Mutations in a nanobody against a bacterial response regulatory domain-containing protein

Target sequence: MAASTKKILLVEDDRFLRRACEASLRQRGFTVVPAMDGEEGLRLARSETPDLILLDLLMPRLPGIEVLRALKADGATKNIPVLVLSNSSREQDVAEVMELGAVDYWVKANLSLKELSERVVRLLGG

Starting nanobody (both chains are numbered sequentially): QVQLQESGGGLVQAGGSLRLSCAASEHLFSLPLLGWFRQAPGKEREFVAAIFGRDDSTYYADSVKGRFTISRDNAKRTQYLQMSSLKPEDTAVYYCAARLIRTSDGYSTSETYWGQGTQVTVSS

Here is the predicted structure of the unmutated complex.
């Protein structure tokens, strides 16, 4: 079978950032499944079996760090690569996320959607 | 608190053009993600376009790609949406949006601010 389009789960509660990221990723040919909070993100990670998860750590009610922990503790999702988006550039925060098994860490204040989509292409071997 | 002020809406004939502007209040505008959404009667607010302030990269909804151009003027803290080849289905209230970032001690916070909207009506 021909290779299928890669599927990205985007977990981001801010509608503006979420839609802008979707547009950027879709311009690169990806399928994007949006999740508006951590609970939806966990559910969709299991049901959609994405090739990559983009996870915003700063979400209300369920902190993104706990979402990451849950993803890596669940056999159905633990092998899905997770790229983390965060407000913090502090070394301790980066180290904690990487220790939990994220494959990359991006500081949102420095984020270019163009550079992010380019990184996603490289991560997925595209 | 923070206000975004849209201008430039109005009535235009199909095939015509309009330029929308959105000015931001002072002191909250730095390296933001800027953009536009629109809402037609009875429909959900939908994404139109965005521009990333750091590198001016732009992103468009498929329905407007090739017809709309987003841009900005950093000195004036203003973003623009140039709309060309307008169609009746572009009729909507257009809302500008800005995502502002504040950084302190290696930690940043961000918020998205919305304008009050400006009506664009495209007659056939």
């Amino acid at each position: 079978m021909a290779a299928s389009t890669k599927k990205i789960l985007l977990v981001e509660d801010d509608r503006f950032l979420r839609r802008a990221c979707e547009a950027s990723l879709r311009q690169r040919g990806f399928t994007v499944v949006p999740a508006m909070d951590g609970e939806e993100g966990l559910r969709l990670a299991r049901s959609e079996t994405p090739d990559l998860i983009l996870l915003d750590l700063l979400m209300p009610r369920l902190p993104g760090i706990e979402v990451l922990r849950a993803l890596k503790a669940d056999g159905a999702t633990k092998n899905i690569p997770v790229l983390v988006l965060s407000n913090s550039s502090r070394e301790q925060d980066v180290a904690e996320v990487m220790e939990l098994g994220a494959v990359d860490y991006w500081v949102k204040a420095n984020l270019s959607l163009k550079e992010l989509s380019e990184r996603v292409v490289r991560l997925l071997g595209g | 608190q923070v206000q975004l002020q849209e201008s430039g809406g109005g009535l235009v004939q199909a095939g015509g053009s309009l330029r929308l502007s959105c000015a931001a209040s002072e002191h909250l505008f730095s390296l933001p993600l800027l953009g536009w959404f629109r809402q037609a009667p009875g429909k959900e607010r939908e994404f139109v376009a965005a521009i990333f302030g750091r590198d001016d990269s732009t992103y468009y909804a498929d329905s407007v790609k090739g017809r709309f151009t987003i841009s900005r003027d950093n000195a004036k803290r203003t973003q623009y949406l140039q709309m060309s080849s307008l169609k009746p289905e572009d009729t909507a209230v257009y809302y500008c949006a800005a995502r502002l970032i504040r950084t302190s001690d290696g930690y940043s916070t961000s918020e998205t601010y919305w304008g009050q909207g400006t009506q664009v009506t495209v007659s056939s």

Every structure and effect described here is a prediction, and none rests on measurement.

The first step introduces L34I and T109F into the nanobody. Leu34 in CDR1 only grazes target Phe16, and Thr109 in CDR3 has no stable contact. Predicted affinity falls, and the starting design stays. Both new residues remain just as detached, so the contacts do not explain the loss.

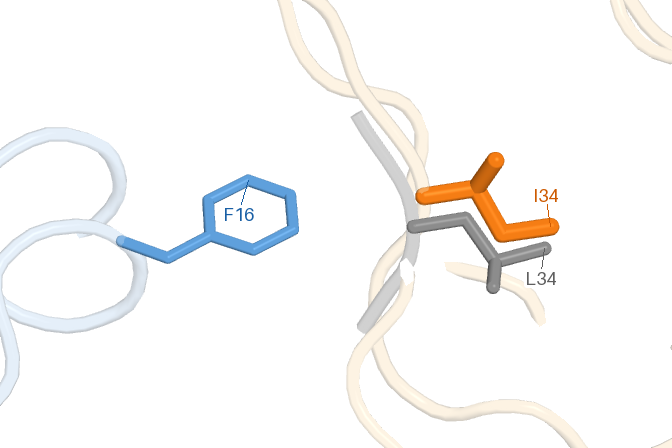
L34I beside target Phe16, with the old side chain gray, the new one orange and the target blue. Each close-up shows one of several predicted models, with close polar atoms joined by dashes; the text goes by what most predictions agree on, which may be fewer bonds.

Step 2 combines R54Q and Y107F. Arg54 in CDR2 brushes target Asn110, while Tyr107 in CDR3 lies against target Asn87, Ser88 and Arg90. Predicted affinity holds about level, and neither mutation is kept. Gln54 remains peripheral and Phe107 retains the packing on Ser88 and Arg90, suggesting that the hydroxyl adds little here.

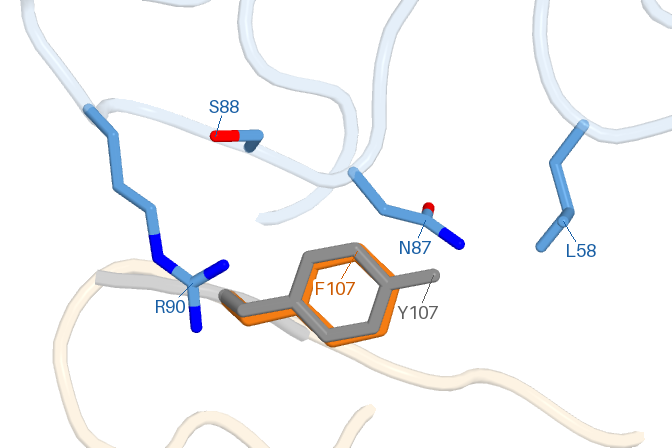
Y107F with target Leu58, Asn87, Ser88 and Arg90.

Step 3 makes R99Y and G106Y in CDR3. Arg99 rests on target Asp14, Phe16 and Leu17, forming a salt bridge with Asp14 but lying near positively charged Lys108. Gly106 hydrogen-bonds through its backbone to target Ser89. Predicted affinity rises, and both mutations are carried forward. Tyr99 keeps the packing and hydrogen-bonds to target Lys108, which nanobody Ile101 now also touches, while Tyr106 leans on target Arg90. Relieved repulsion and added packing may together outweigh the lost salt bridge.

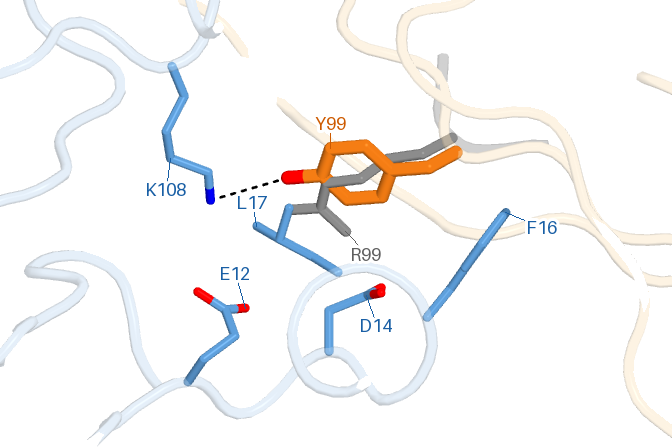
R99Y with target Asp14, Phe16, Leu17 and Lys108.

Step 4 tries G35R and R54K. Gly35 in CDR1 just reaches target Phe16, and nanobody Arg54 now bonds to the target's Asn110 backbone and pairs with its Glu115. Predicted affinity falls sharply, and the pair is dropped. No reliable binding pose emerges; arginine may be too large for the space beside Phe16.

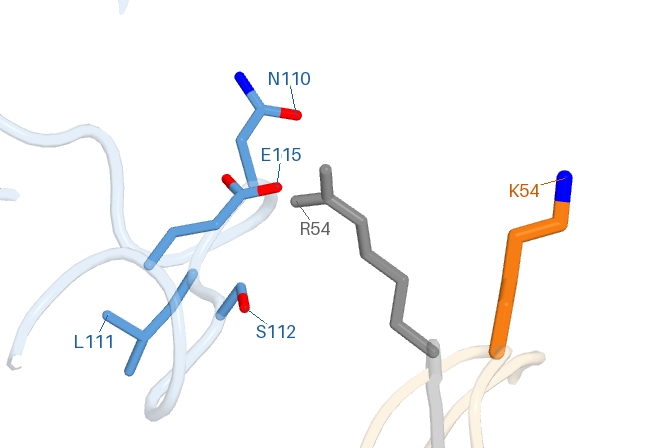
R54K overlaid on the earlier pose, with target Asn110, Ser112 and Glu115.

Step 5 pairs L33F with Y99H. Leu33 in CDR1 and Tyr99 both cover target Phe16 and Leu17, with the leucine also reaching target Ala20. A large fall in predicted affinity rules the variant out. Phe33 adds contact with target Leu113, whereas His99 bonds to target Asp14 but loses Leu17 and Lys108. The shorter histidine may span this site poorly, although Phe33 could also be responsible.

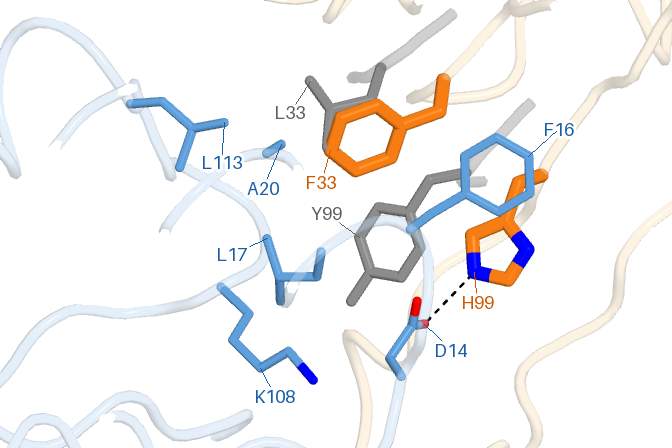
L33F and Y99H with target Asp14, Phe16, Leu17, Lys108 and Leu113.

Step 6 introduces Y59R and Y99F. Tyr59 in CDR2 lies on target Ala23, Ser24 and Leu113 and bonds to the Lys114 backbone; Tyr99 bonds to target Lys108. Predicted affinity falls far below that of the best design so far. Both replacements preserve the packing but lose those hydrogen bonds, though Arg59 gains one to target Ser24, and CDR3 loses contacts with target Ser89 and Arg90. One or both tyrosine hydroxyls probably matter.

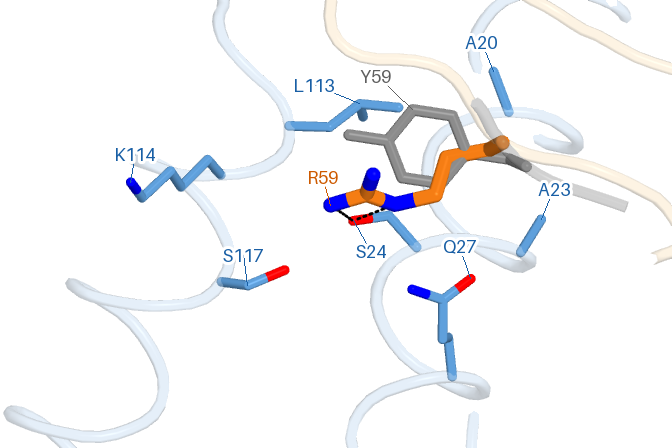
Y59R with target Ala23, Ser24, Leu113 and Lys114.

In step 7, the reversion Y99R accompanies Y107W. Tyr99 bonds to target Lys108, while Tyr107 touches target Ser88 and bonds to Arg90. Predicted affinity falls steeply, so both tyrosines stay. Arg99 regains its salt bridge to target Asp14, but Trp107 merely skims target Leu58, and backbone bonds to target Asn87 and Ser89 disappear. The larger ring may displace CDR3, compounding any cost of the reversion.

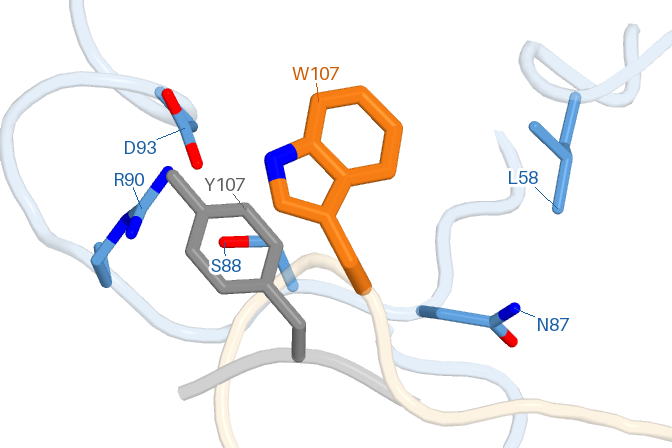
Y107W with target Leu58, Asn87, Ser88 and Arg90.

Step 8 makes P32K and S110D. Pro32 in CDR1 has no lasting contact, and Ser110 in CDR3 lightly touches target Asn87 and Lys108. Predicted affinity rises, making this the best design so far. Lys32 hydrogen-bonds to the target backbone at Ala109 and Leu111. Asp110 forms a salt bridge with target Lys108, despite the target's acidic Glu12 and Asp56 nearby. Either new interaction could account for the gain.

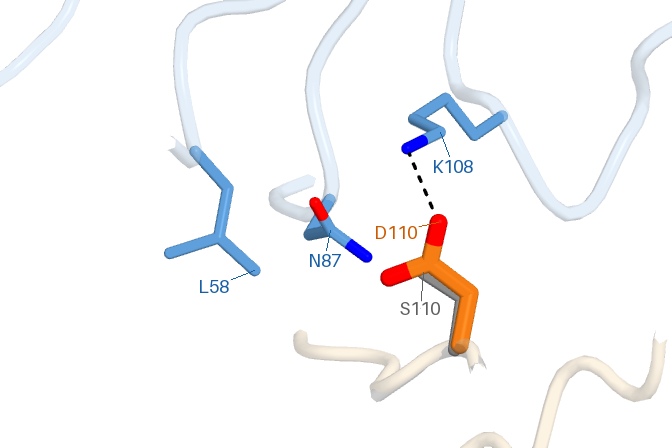
S110D with target Leu58, Asn87 and Lys108.

Step 9 tests L34Y and Y59N. Leu34 grazes target Phe16, while Tyr59 engages target Ser24, Leu113 and the Lys114 backbone. The variant is set aside because predicted affinity falls. Tyr34 adds no contact, and Asn59 bonds to target Gln27 but reaches neither Leu113 nor Lys114. Both replacements of Tyr59 sacrifice the Lys114 bond, a plausible shared cost.

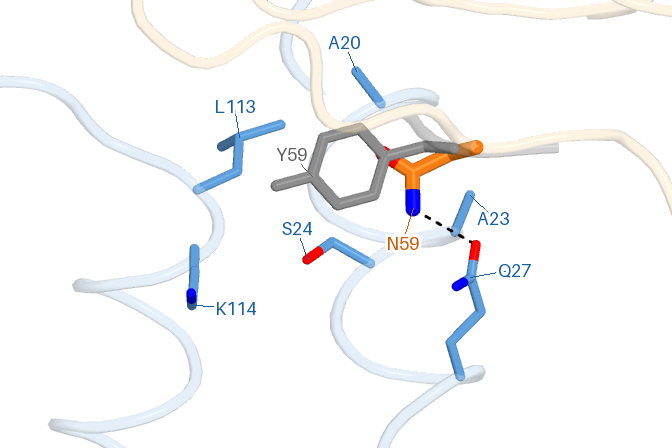
Y59N with target Ser24, Gln27, Leu113 and Lys114.

Step 10 combines G35Y and Y106Q. Gly35 sits at the edge of target Phe16, and Tyr106 holds target Ser89 and Arg90. Predicted affinity falls heavily, and neither mutation survives. The complex cannot be modelled with confidence, so crowding at nanobody position 35 remains an inference.

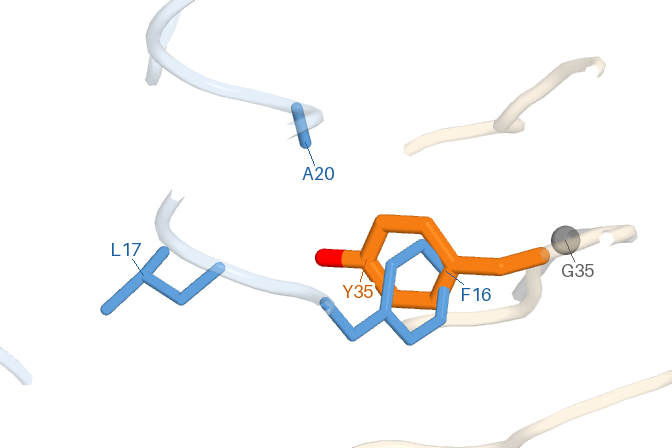
G35Y overlaid on the earlier pose, with target Phe16, Leu17 and Ala20.

Step 11 changes CDR2 with F52E and G53V. Phe52 rests against target Leu111 and Ser112, while Gly53 has no consistent partner. Predicted affinity rises, and both mutations are retained. Glu52 lies along target Ser112 and Leu113 and hydrogen-bonds to the backbone of Leu113 and Lys114. Nanobody Leu33 trades target Ala20 for Leu113. A carboxylate likely suits these backbone amides, although Val53, still out of contact, might help by shaping the loop.

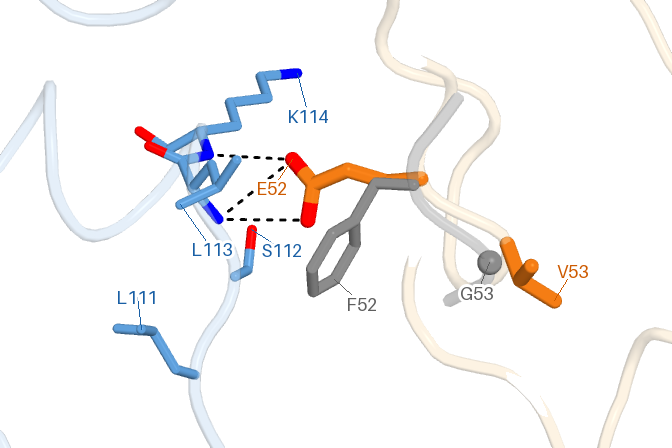
F52E and G53V with target Leu111, Ser112, Leu113 and Lys114.

Step 12 applies K32M and D110S. Lys32 bonds to the target's Ala109 backbone, and Asp110 pairs with target Lys108. Predicted affinity is essentially unchanged, and the best design so far stands. Met32 packs against target Leu111 and Leu113, while nanobody Ser110 and Tyr99 hydrogen-bond to Lys108, the tyrosine recovering a bond that had lapsed. These contacts apparently offset those lost.

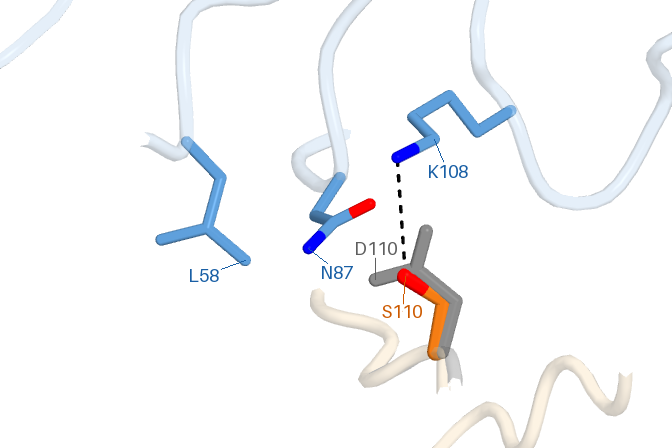
D110S with target Leu58, Asn87 and Lys108.

Step 13 introduces E52H and R54L. Glu52 bonds to the target backbone at Leu113 and Lys114, and Arg54 engages target Asn110, Ser112 and Glu115. Predicted affinity falls, and both mutations are discarded. His52 bonds to the backbone of target Leu111 instead, while Leu54 scarcely reaches target Ser112. Losing the glutamate's bonds, the arginine's polar contacts or both is the likely cause.

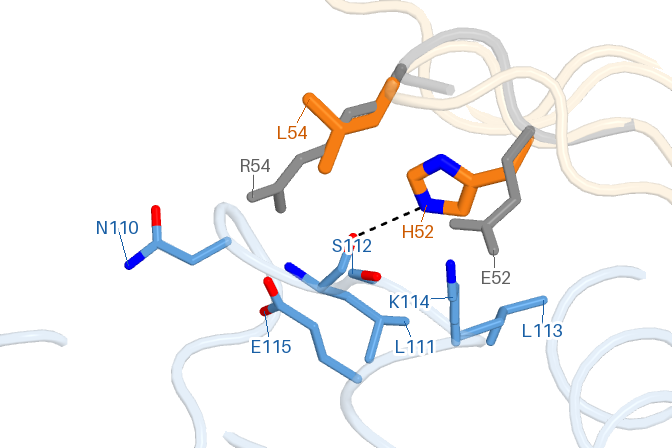
E52H and R54L with target Asn110 through Glu115.

Step 14 pairs E52I with T112S. Glu52 holds the same backbone segment, and Thr112 in CDR3 bonds to target Asp14 and touches Phe16. A fall in predicted affinity leaves the best design so far in place. Ile52 meets target Leu113 without hydrogen bonds, and nanobody Ser112 keeps the Asp14 bond but loses Phe16. This again suggests a preference for glutamate, though the missing threonine methyl may contribute.

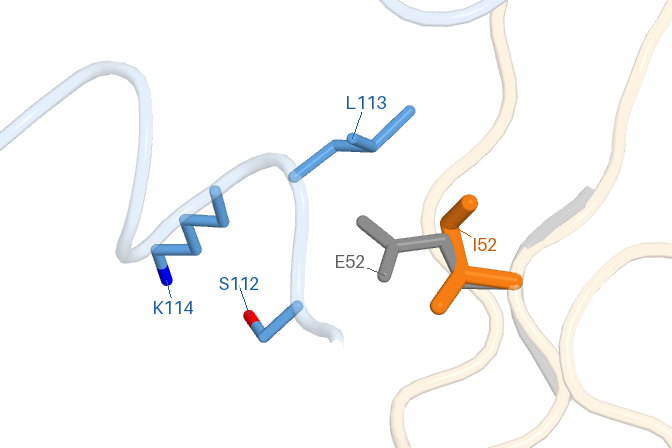
E52I with target Ser112, Leu113 and Lys114.

Step 15 makes G35K and A98I, where nanobody Gly35 and Ala98 each have only slight contact with target Phe16. Predicted affinity falls by a wide margin, and the variant is rejected. It yields no dependable pose. Every enlargement of Gly35 shares this result, whatever the accompanying mutation, which points to a lack of room.

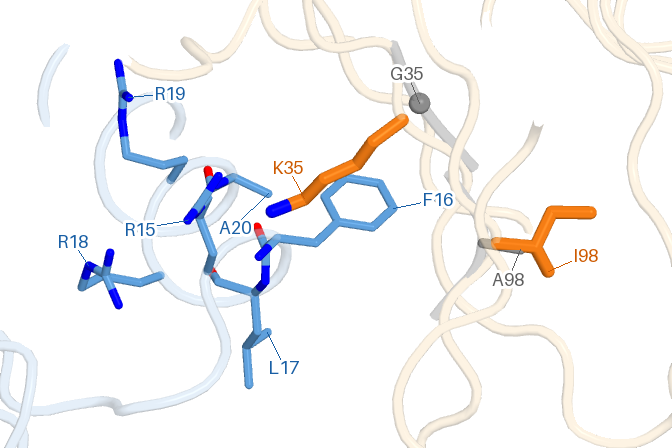
G35K and A98I overlaid on the earlier pose, with target Arg15 through Ala20.

Step 16 tries K32F and D55E. Lys32 bonds to the backbone of target Ala109, and Asp55 in CDR2 brushes target Ser112 and Lys114. Predicted affinity hardly moves, and neither mutation is adopted. Phe32 rests on Ala109, while Glu55 bonds to target Ser112 and touches Lys114 but approaches negatively charged Glu115. Gains and losses may cancel.

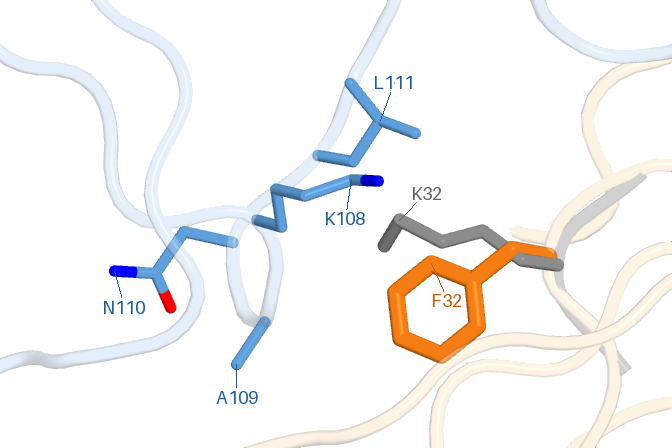
K32F with target Lys108, Ala109, Asn110 and Leu111.

The best design overall comes from step 11 and carries P32K, F52E, G53V, R99Y, G106Y and S110D. Its interface is confidently modelled, and its predicted affinity is far above that of the start.

Final sequence: QVQLQESGGGLVQAGGSLRLSCAASEHLFSLKLLGWFRQAPGKEREFVAAIEVRDDSTYYADSVKGRFTISRDNAKRTQYLQMSSLKPEDTAVYYCAAYLIRTSDYYSTDETYWGQGTQVTVSS

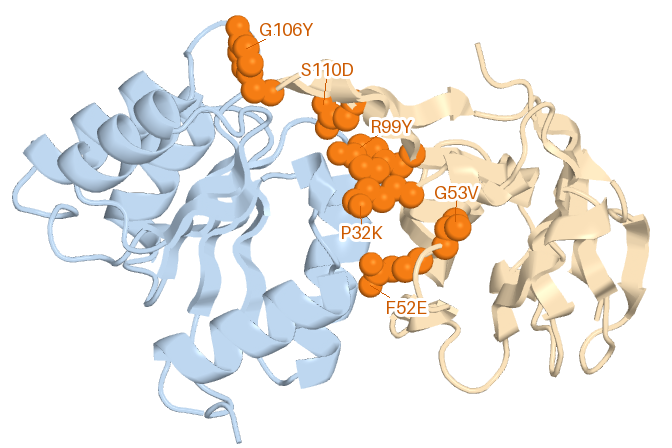
The final complex, with the target pale blue, the nanobody pale orange and the mutated side chains as orange spheres.

The predictions favor a binder that covers the target helix around Phe16 with nonpolar and aromatic groups, here from Leu33, Phe37, Phe47, Ala50, Ala97, Tyr99 and Thr112. Along target Asn110 to Glu115, they favor side chains that hydrogen-bond to the backbone: nanobody Glu52, Tyr59 and Arg54, which also forms a salt bridge. Nanobody Tyr106 and Ser108 pair backbone to backbone with target Ser89 and Asn87, with tyrosine or phenylalanine between them at 107. Target Lys108 appears best matched by hydroxyl or acidic partners, such as nanobody Tyr99 and aspartate or serine at 110, while nanobody position 32 accepts lysine, methionine or phenylalanine.

The predictions argue most consistently against bulky replacements for nanobody Gly35. They also disfavor tryptophan at 107 and the tested replacements of Leu34, Glu52, Tyr59 and Tyr99. Because the mutations come in pairs, each preference for a single position is an inference.